User: The target is diaminopimelate epimerase from Aerococcaceae, possibly a single domain of it.

Target sequence: MPTQYTYTVEPHHSAAVIGSGGLDVLSTPMLIAYMENAAYLTCQEQLDDTQSTVGAQFSIQHLAPSAIQDTITVIIDYIRHEARQYYFELSAHDSNGKIATANHTRVVINKDKFMARIKT

Starting nanobody, numbered sequentially: QVQLQESGGGLVQAGGSLRLSCAASGRTSSIYAMGWFRQAPGKEREFVAAIIWSNGQTNYADSVKGRFTISRDNAKNTVYLQMNSLKPEDTAVYYCAAITPGPGGLLEAYWGQGTQVTVSS

The two are predicted to dock like this:
């Protein structure tokens, strides 16, 4: 089971392209997307096809910018599964060192029941 | 899946103008943004301009600000790049990109085939 995941900063993940800023550097929203993807995949390794997880909380300190085409390593620093929740502490690194820390909570749900309640 | 068709490239003298077009077809309802990138021989592909589909916000590379304008026609799912005051250093293959949601919550890009712009002195 991997404790880390890697992502390439694609040209279309920049703040300038996605509109969260004006500079051609990795955007914070896409860094959050990498980190949430890592947490999601980690949860899914332990669940069956009827279950999934949804994000309930995310906080990030984005400490340093990253260049387009750099490699981002997301590390699961801590994970705790209690009842229907997963609690994560995550960090991210680029080629120059640590670029972020985050806390994240995911809630386990039954897919069909969850989707049925949205369609009222 | 999104298909992109670029047009409008060509040969132009320095100081001239060109207008590039990029029409998107297929599953276009999920397009978040569209943009233009360019690649000169022996260089990395570089960002030129982008437009957010929902609200029309634009961004430009510093090297083209004031000379290039990106615009859109939502009804035709088409973006344009008006390139004025062209310089020889603008010579490149210009690529259109459509940015959509992808697997795992990550944005994906669909790329056009590219259109050559050549600016002679």
């Amino acid at each position: 089971m991997p404790t880390q995941y890697t992502y390439t900063v694609e040209p279309h993940h920049s703040a300038a392209v996605i509109g969260s800023g004006g500079l051609d550097v990795l955007s914070t929203p896409m860094l959050i997307a990498y980190m949430e993807n890592a947490a999601y995949l980690t949860c899914q390794e332990q669940l069956d096809d009827t279950q999934s997880t949804v994000g309930a909380q995310f906080s990030i300190q984005h400490l340093a910018p990253s260049a387009i085409q750099d490699t981002i390593t997301v590390i699961i620093d801590y994970i705790r599964h209690e009842a229907r929740q997963y609690y994560f502490e995550l960090s991210a690194h680029d080629s120059n060192g640590k670029i972020a820390t985050a806390n994240h909570t995911r809630v386990v749900i039954n897919k069909d029941k969850f989707m049925a309640r949205i369609k009222t | 899946q999104v298909q992109l068709q670029e047009s409008g490239g060509g040969l132009v003298q320095a100081g001239g103008s060109l207008r590039l077009s990029c029409a998107a077809s297929g599953r276009t309802s999920s397009i978040y943004a569209m943009g233009w990138f360019r690649q000169a021989p022996g260089k990395e592909r570089e960002f030129v301009a982008a437009i957010i589909w929902s609200n029309g916000q634009t961004n430009y590379a510093d090297s083209v600000k004031g000379r290039f304008t990106i615009s859109r026609d939502n009804a035709k799912n088409t973006v344009y790049l008006q390139m004025n005051s062209l310089k020889p250093e603008d010579t490149a293959v210009y690529y259109c990109a459509a940015i959509t949601p992808g697997p795992g919550g990550l944005l994906e890009a669909y790329w056009g085939q590219g259109t050559q712009v050549t600016v002679s002195s």

All structures here are computed rather than measured, as is every verdict on whether binding rises, falls or holds.

In the first trial, does N59F in the binder's CDR2 weaken predicted binding?

Advisor: Yes, greatly. N59 touches target A16 and hydrogen-bonds to its backbone. Phenylalanine is bulkier and its side chain cannot make that bond, which may be why no reliable complex is predicted. The starting design remains the template for further mutations.

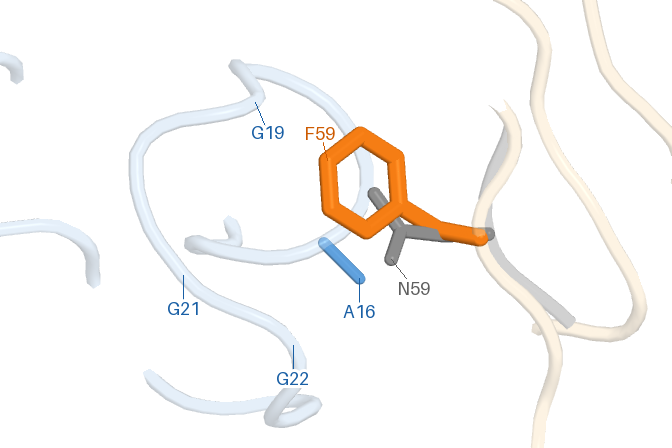
N59F near target A16 and G19, with old side chains gray, new ones orange and target residues blue. Here and below, any dashes link polar atoms that lie close in one sampled model; a bond that most other predictions lack is treated as absent in the text.

User: Do Y32N in CDR1 and L107F in CDR3 make the nanobody a weaker binder?

Advisor: Yes, it is predicted to be weaker, so the template stays. Binder Y32 rests against target I18 and hydrogen-bonds to its backbone, whereas the shorter asparagine makes no lasting contact. F107 keeps leucine's backbone bonds to target H12 and H13 and its packing against I18 and M30. That makes Y32N the likelier cause, though contacts elsewhere shift too.

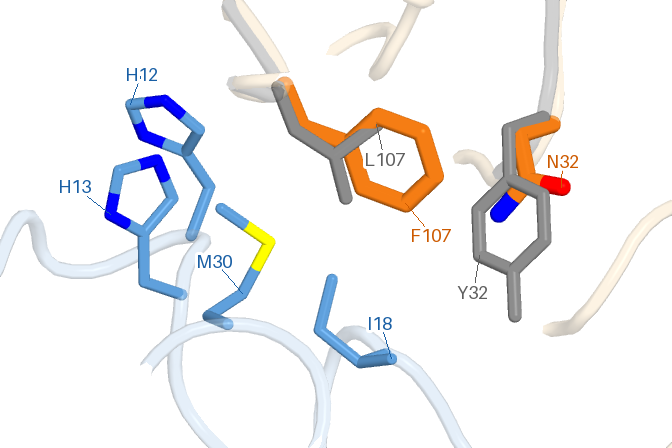
Y32N and L107F with target H12, H13, I18 and M30.

User: If we introduce L106I and L107F in CDR3, should we expect improvement?

Advisor: Yes, improvement is expected, and this becomes the template. Binder I106 still lies against target Y7, A33 and Y34, but trades M30 for N37, while binder G104 loses its backbone bond to N37. F107 keeps leucine's partners. The new shapes may fit this largely hydrophobic surface better, but neither mutation can be credited alone.

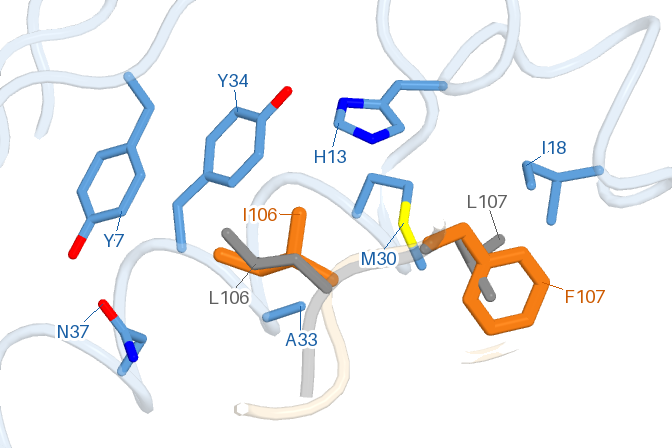
L106I and L107F with target Y7, I18, M30, Y34 and N37.

User: Assume A50P in CDR2 and I99V in CDR3 are added. Is binding predicted to drop?

Advisor: No, it is predicted to rise, and both join the template. Binder A50 only grazes target A16 and V17, whereas proline sits against V17. The smaller V99 keeps target H12 but gives up V17, which binder framework residue F37 now reaches. The pair may improve nonpolar packing around V17, despite small losses at target A16 and G19.

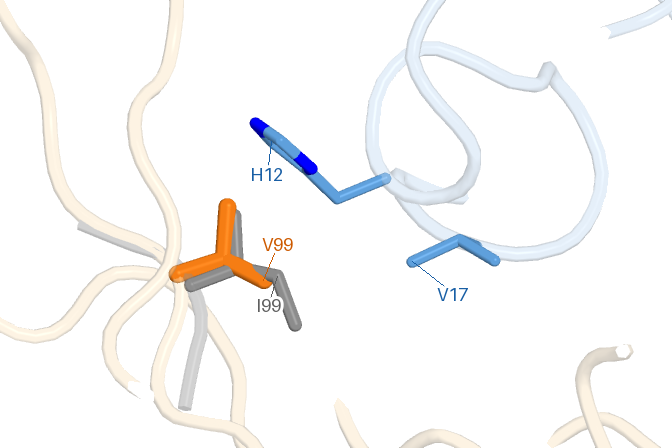
I99V with target H12 and V17.

User: Do P50R and F107H weaken the computed binding?

Advisor: Yes, sharply, so both are dropped. R50 adds hydrogen bonds to the backbone of target A16 and V17, and H107 keeps phenylalanine's contacts, but binder F47 loses target D24 and binder I52 loses target I18. Burying polar groups against hydrophobic residues may cost more than the new bonds repay.

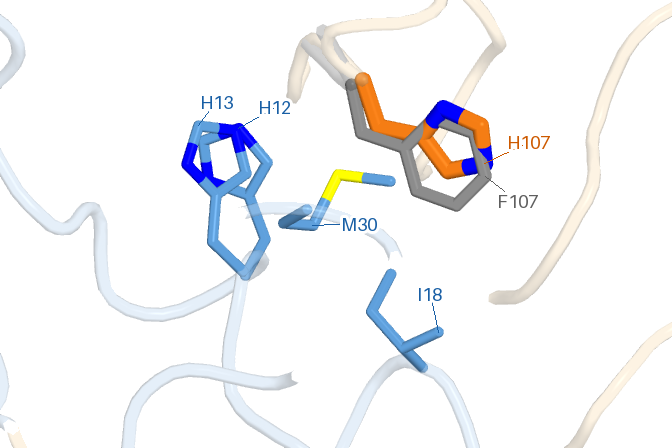
F107H with target H12, H13, I18 and M30.

User: Does pairing F107H with I52F in CDR2 give a weaker binder?

Advisor: Yes, a far weaker one in the prediction, and the template stands. F52 extends isoleucine's contact with target I18 to V17 and G19, and H107 keeps the same partners, so lost contacts do not explain it. Both trials with F107H fare badly, suggesting that a polar ring suits target I18 and M30 poorly, though it is never tested alone.

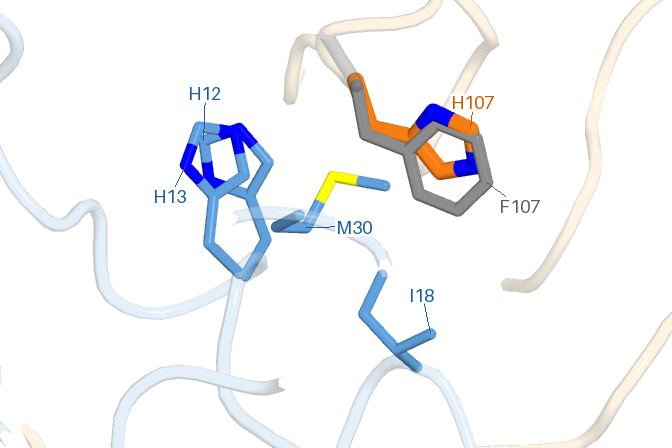
F107H, from the pairing with I52F, beside target I18 and M30.

User: Should we expect G104N in CDR3 to improve the binder?

Advisor: Yes, stronger binding is expected, and N104 enters the template. Glycine and asparagine both merely brush target A33 and N37, so the contacts offer no explanation. Replacing a flexible glycine might steady the loop that carries binder I106 and F107.

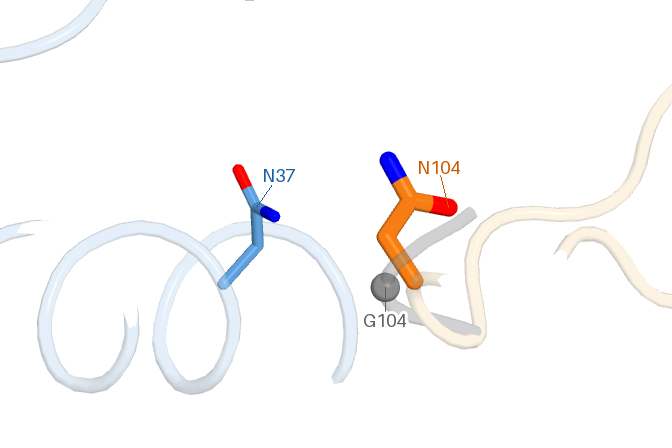
G104N beside target N37.

User: With N59H in CDR2 and A109T in CDR3, is binding predicted to drop?

Advisor: Yes, steeply, and neither is kept. In the template, N59 bonds to the backbone of target A16, and A109 sits against target H12. The variant has no dependable bound position. Histidine may miss the bond's geometry, or branched threonine may crowd H12.

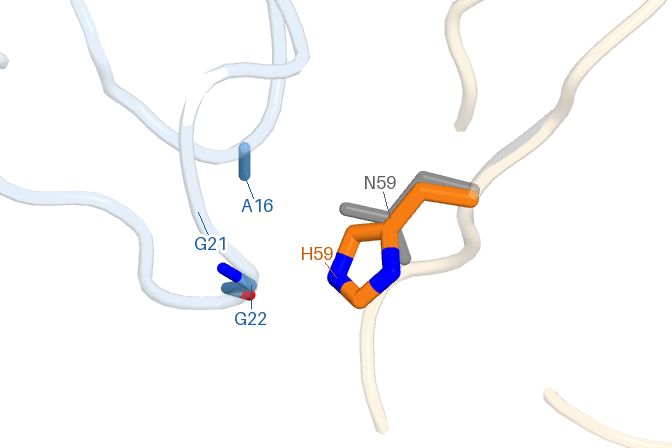
N59H overlaid on the template's pose, near target A16, G21 and G22.

User: Do P50Q and N59P, both in CDR2, weaken predicted binding?

Advisor: Yes, severely, so the template is unchanged. Glutamine replaces a compact nonpolar contact with target V17, and proline cannot donate a hydrogen bond to target A16. Either could explain why the model cannot place the binder with confidence.

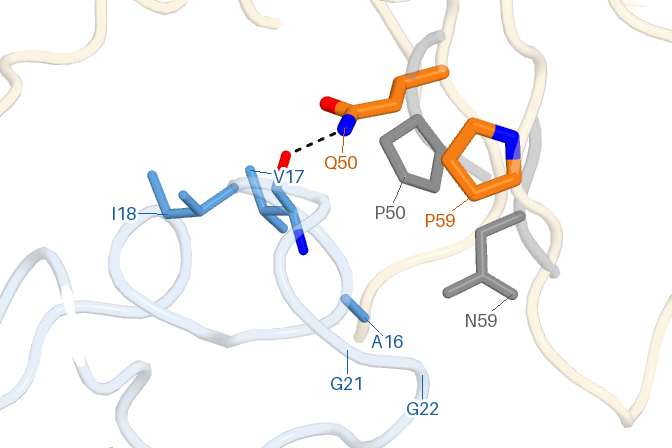
P50Q and N59P with target A16, V17 and I18.

User: Do G105A and F107D in CDR3 make this a weaker binder?

Advisor: Yes, it is predicted to be much weaker, with no credible complex, and both are discarded. Aspartate would put a charge where phenylalanine covers target I18 and M30, a plausible cause. G105 only skims target M30 and A33, but its flexibility may matter to the loop.

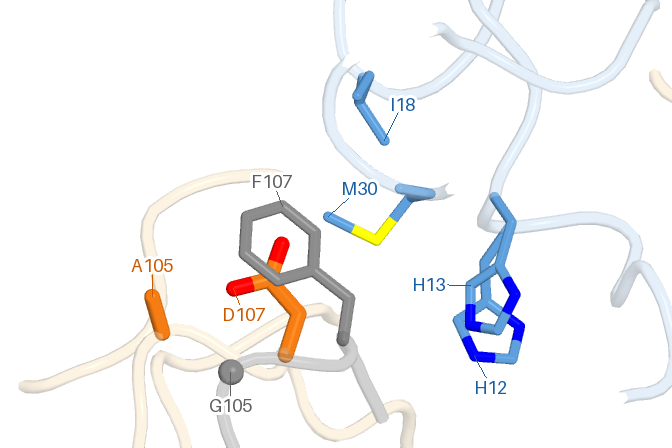
G105A and F107D overlaid on the template's pose, with target H12, H13, I18 and M30.

User: If we restore two starting residues with N104G and I106L, should we expect improvement?

Advisor: No, expect a large decline, so N104 and I106 stay. Position 104 brushes target A33 and N37 either way. Leucine keeps target Y7, A33 and Y34 but loses N37. The result agrees with the earlier gain from G104N, though the contribution of I106L cannot be separated.

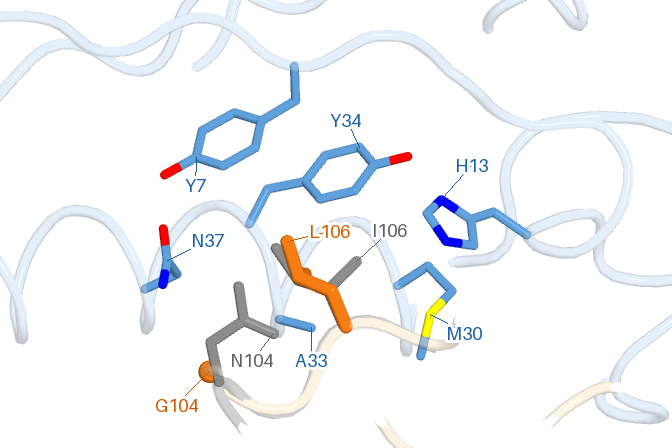
N104G and I106L with target Y7, A33, Y34 and N37.

User: Assume Y32R is introduced in CDR1. Is binding predicted to drop?

Advisor: Yes, it is predicted to fall, and Y32 is retained. Tyrosine both packs against target I18 and bonds to its backbone, while arginine holds no stable contact. Arginine has length and hydrogen-bond donors, so this site probably also needs the rigid ring.

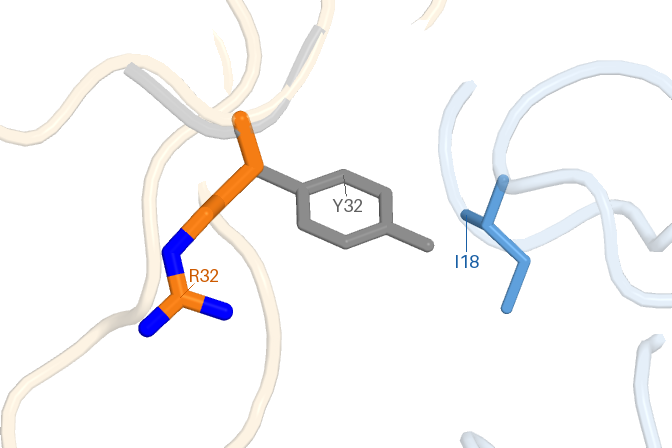
Y32R beside target I18.

User: Do G105S and F107I weaken the modelled binding?

Advisor: Yes, heavily, and the template stays. No trustworthy complex emerges. Isoleucine is hydrophobic, but its branching may fit target I18 and M30 poorly. Alternatively, serine may distort the loop where glycine passes target M30 and A33.

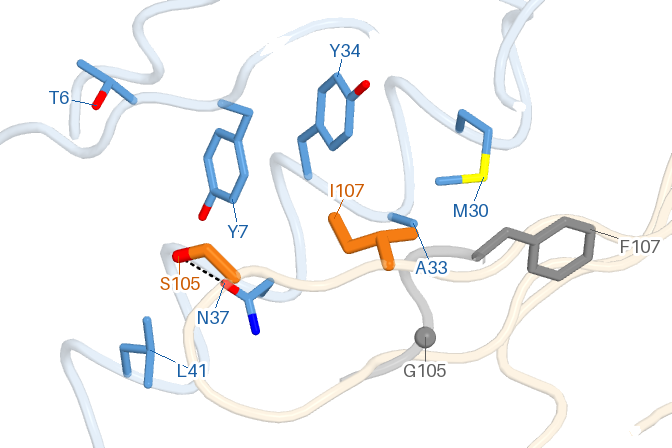
G105S and F107I with target Y7, M30, A33, Y34 and N37.

User: Do V99P and F107R in CDR3 yield a weaker binder?

Advisor: Yes, far weaker by prediction, so neither carries forward. The template's V99 touches target H12, and F107 covers target I18 and M30, but the variant finds no convincing placement. Proline could disturb the base of the loop, and arginine brings charge to a hydrophobic patch.

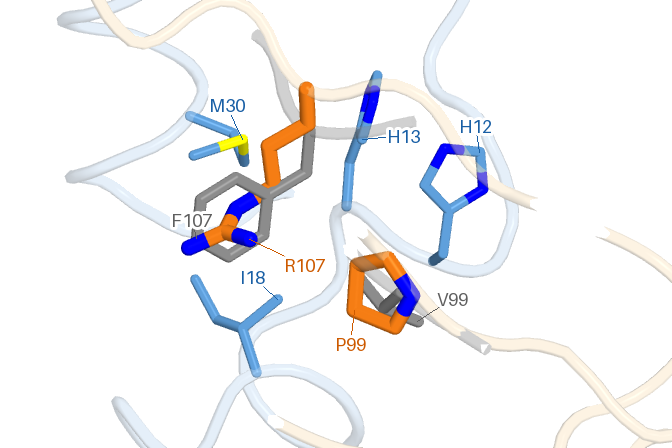
V99P and F107R overlaid on the template's pose, with target H12, H13, I18 and M30.

User: If we introduce Y32F and I106V, should we expect the binder to improve?

Advisor: No, expect a steep decline, with no reliable complex and no change of template. Phenylalanine lacks the hydroxyl that bonds to the backbone of target I18. Valine has one carbon fewer to span target Y7, A33, Y34 and N37. Either small deletion could be responsible.

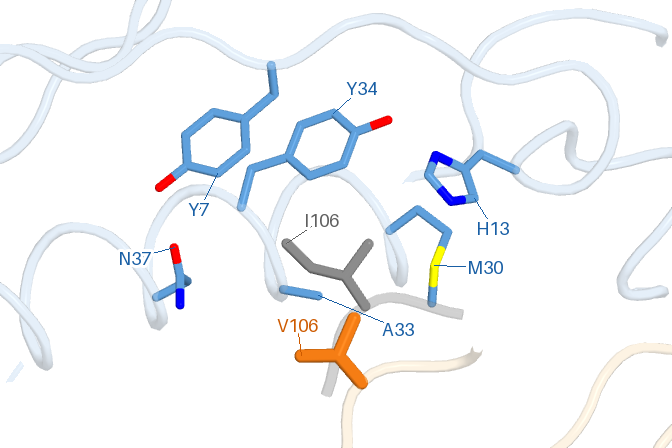
I106V overlaid on the template's pose, with target Y7, A33, Y34 and N37.

User: Assume A109P is made in CDR3. Is binding predicted to drop?

Advisor: Yes, it is predicted to plunge, so A109 stays. Alanine sits against target H12, while the proline variant cannot be positioned confidently. Proline removes the backbone NH and restricts the chain, which may displace the nearby bonds from binder F107 to target H12 and H13.

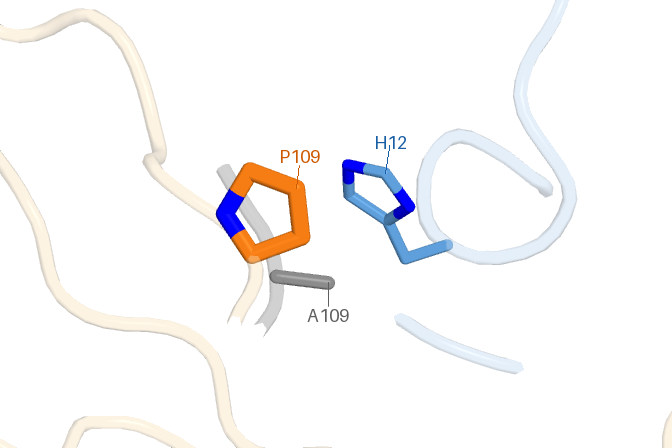
A109P overlaid on the template's pose, beside target H12.

User: Do I106K and F107W weaken predicted binding?

Advisor: Yes, greatly, and the template holds. The model gives no dependable complex. Lysine brings charge to isoleucine's site against target Y7, A33 and Y34, while tryptophan may be too large for the space by target I18 and M30.

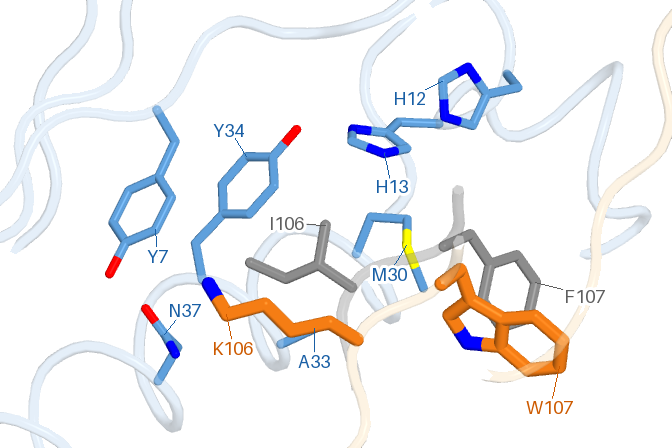
I106K and F107W overlaid on the template's pose, with target Y7, H12, M30 and Y34.

User: Do Y32D and F107L make the nanobody a weaker binder?

Advisor: Yes, much weaker in the prediction, with no credible bound position, so both are dropped. Both original residues pack against target I18. Leucine makes that contact in the starting design, which points more toward the short, charged aspartate, although the two are not separated.

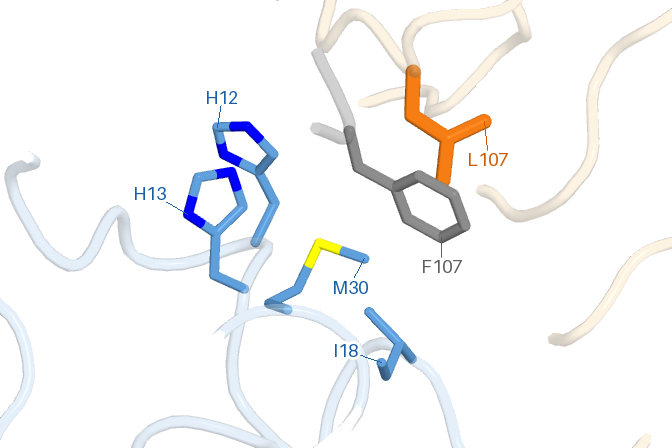
F107L overlaid on the template's pose, with target H12, H13, I18 and M30.

User: Which design is best overall, and what does this target want?

Advisor: The best carries A50P, I99V, G104N, L106I and L107F. It is predicted to bind far better than the start, with a confidently modelled interface.

Final sequence: QVQLQESGGGLVQAGGSLRLSCAASGRTSSIYAMGWFRQAPGKEREFVAPIIWSNGQTNYADSVKGRFTISRDNAKNTVYLQMNSLKPEDTAVYYCAAVTPGPNGIFEAYWGQGTQVTVSS

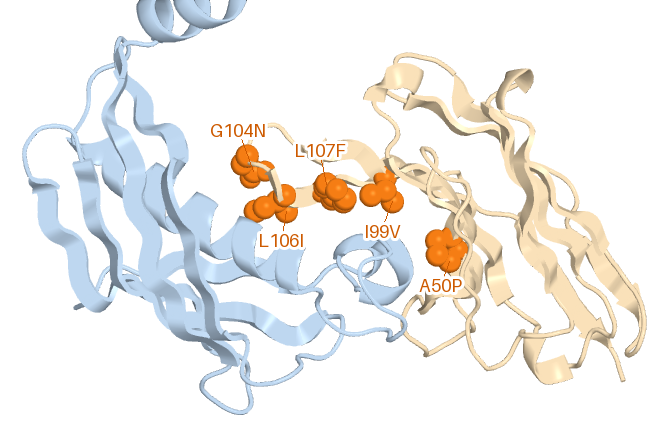
The final complex, with the target pale blue, the binder pale orange and the changed side chains as orange spheres.

The predictions favor well-fitted hydrophobic side chains in CDR3: isoleucine at 106 against target Y7, A33, Y34 and N37, and phenylalanine at 107 against target I18 and M30, with its backbone bonded to H12 and H13. They prefer asparagine to glycine at 104, despite its minimal contact.

They also favor keeping binder Y32 and N59, which hydrogen-bond to the backbone of target I18 and A16. Compact nonpolar residues suit the rest: binder P50 against target V17, I52 against I18, and V99 and A109 against H12. Binder framework residues F37 and F47 help cover V17.

The predictions argue against replacing Y32 or N59, or putting proline at 109. With less certainty, because these mutations come in pairs, they disfavor polar or charged side chains at 50, 106 and 107, and replacing G105. Extra contacts alone do not ensure better predicted binding.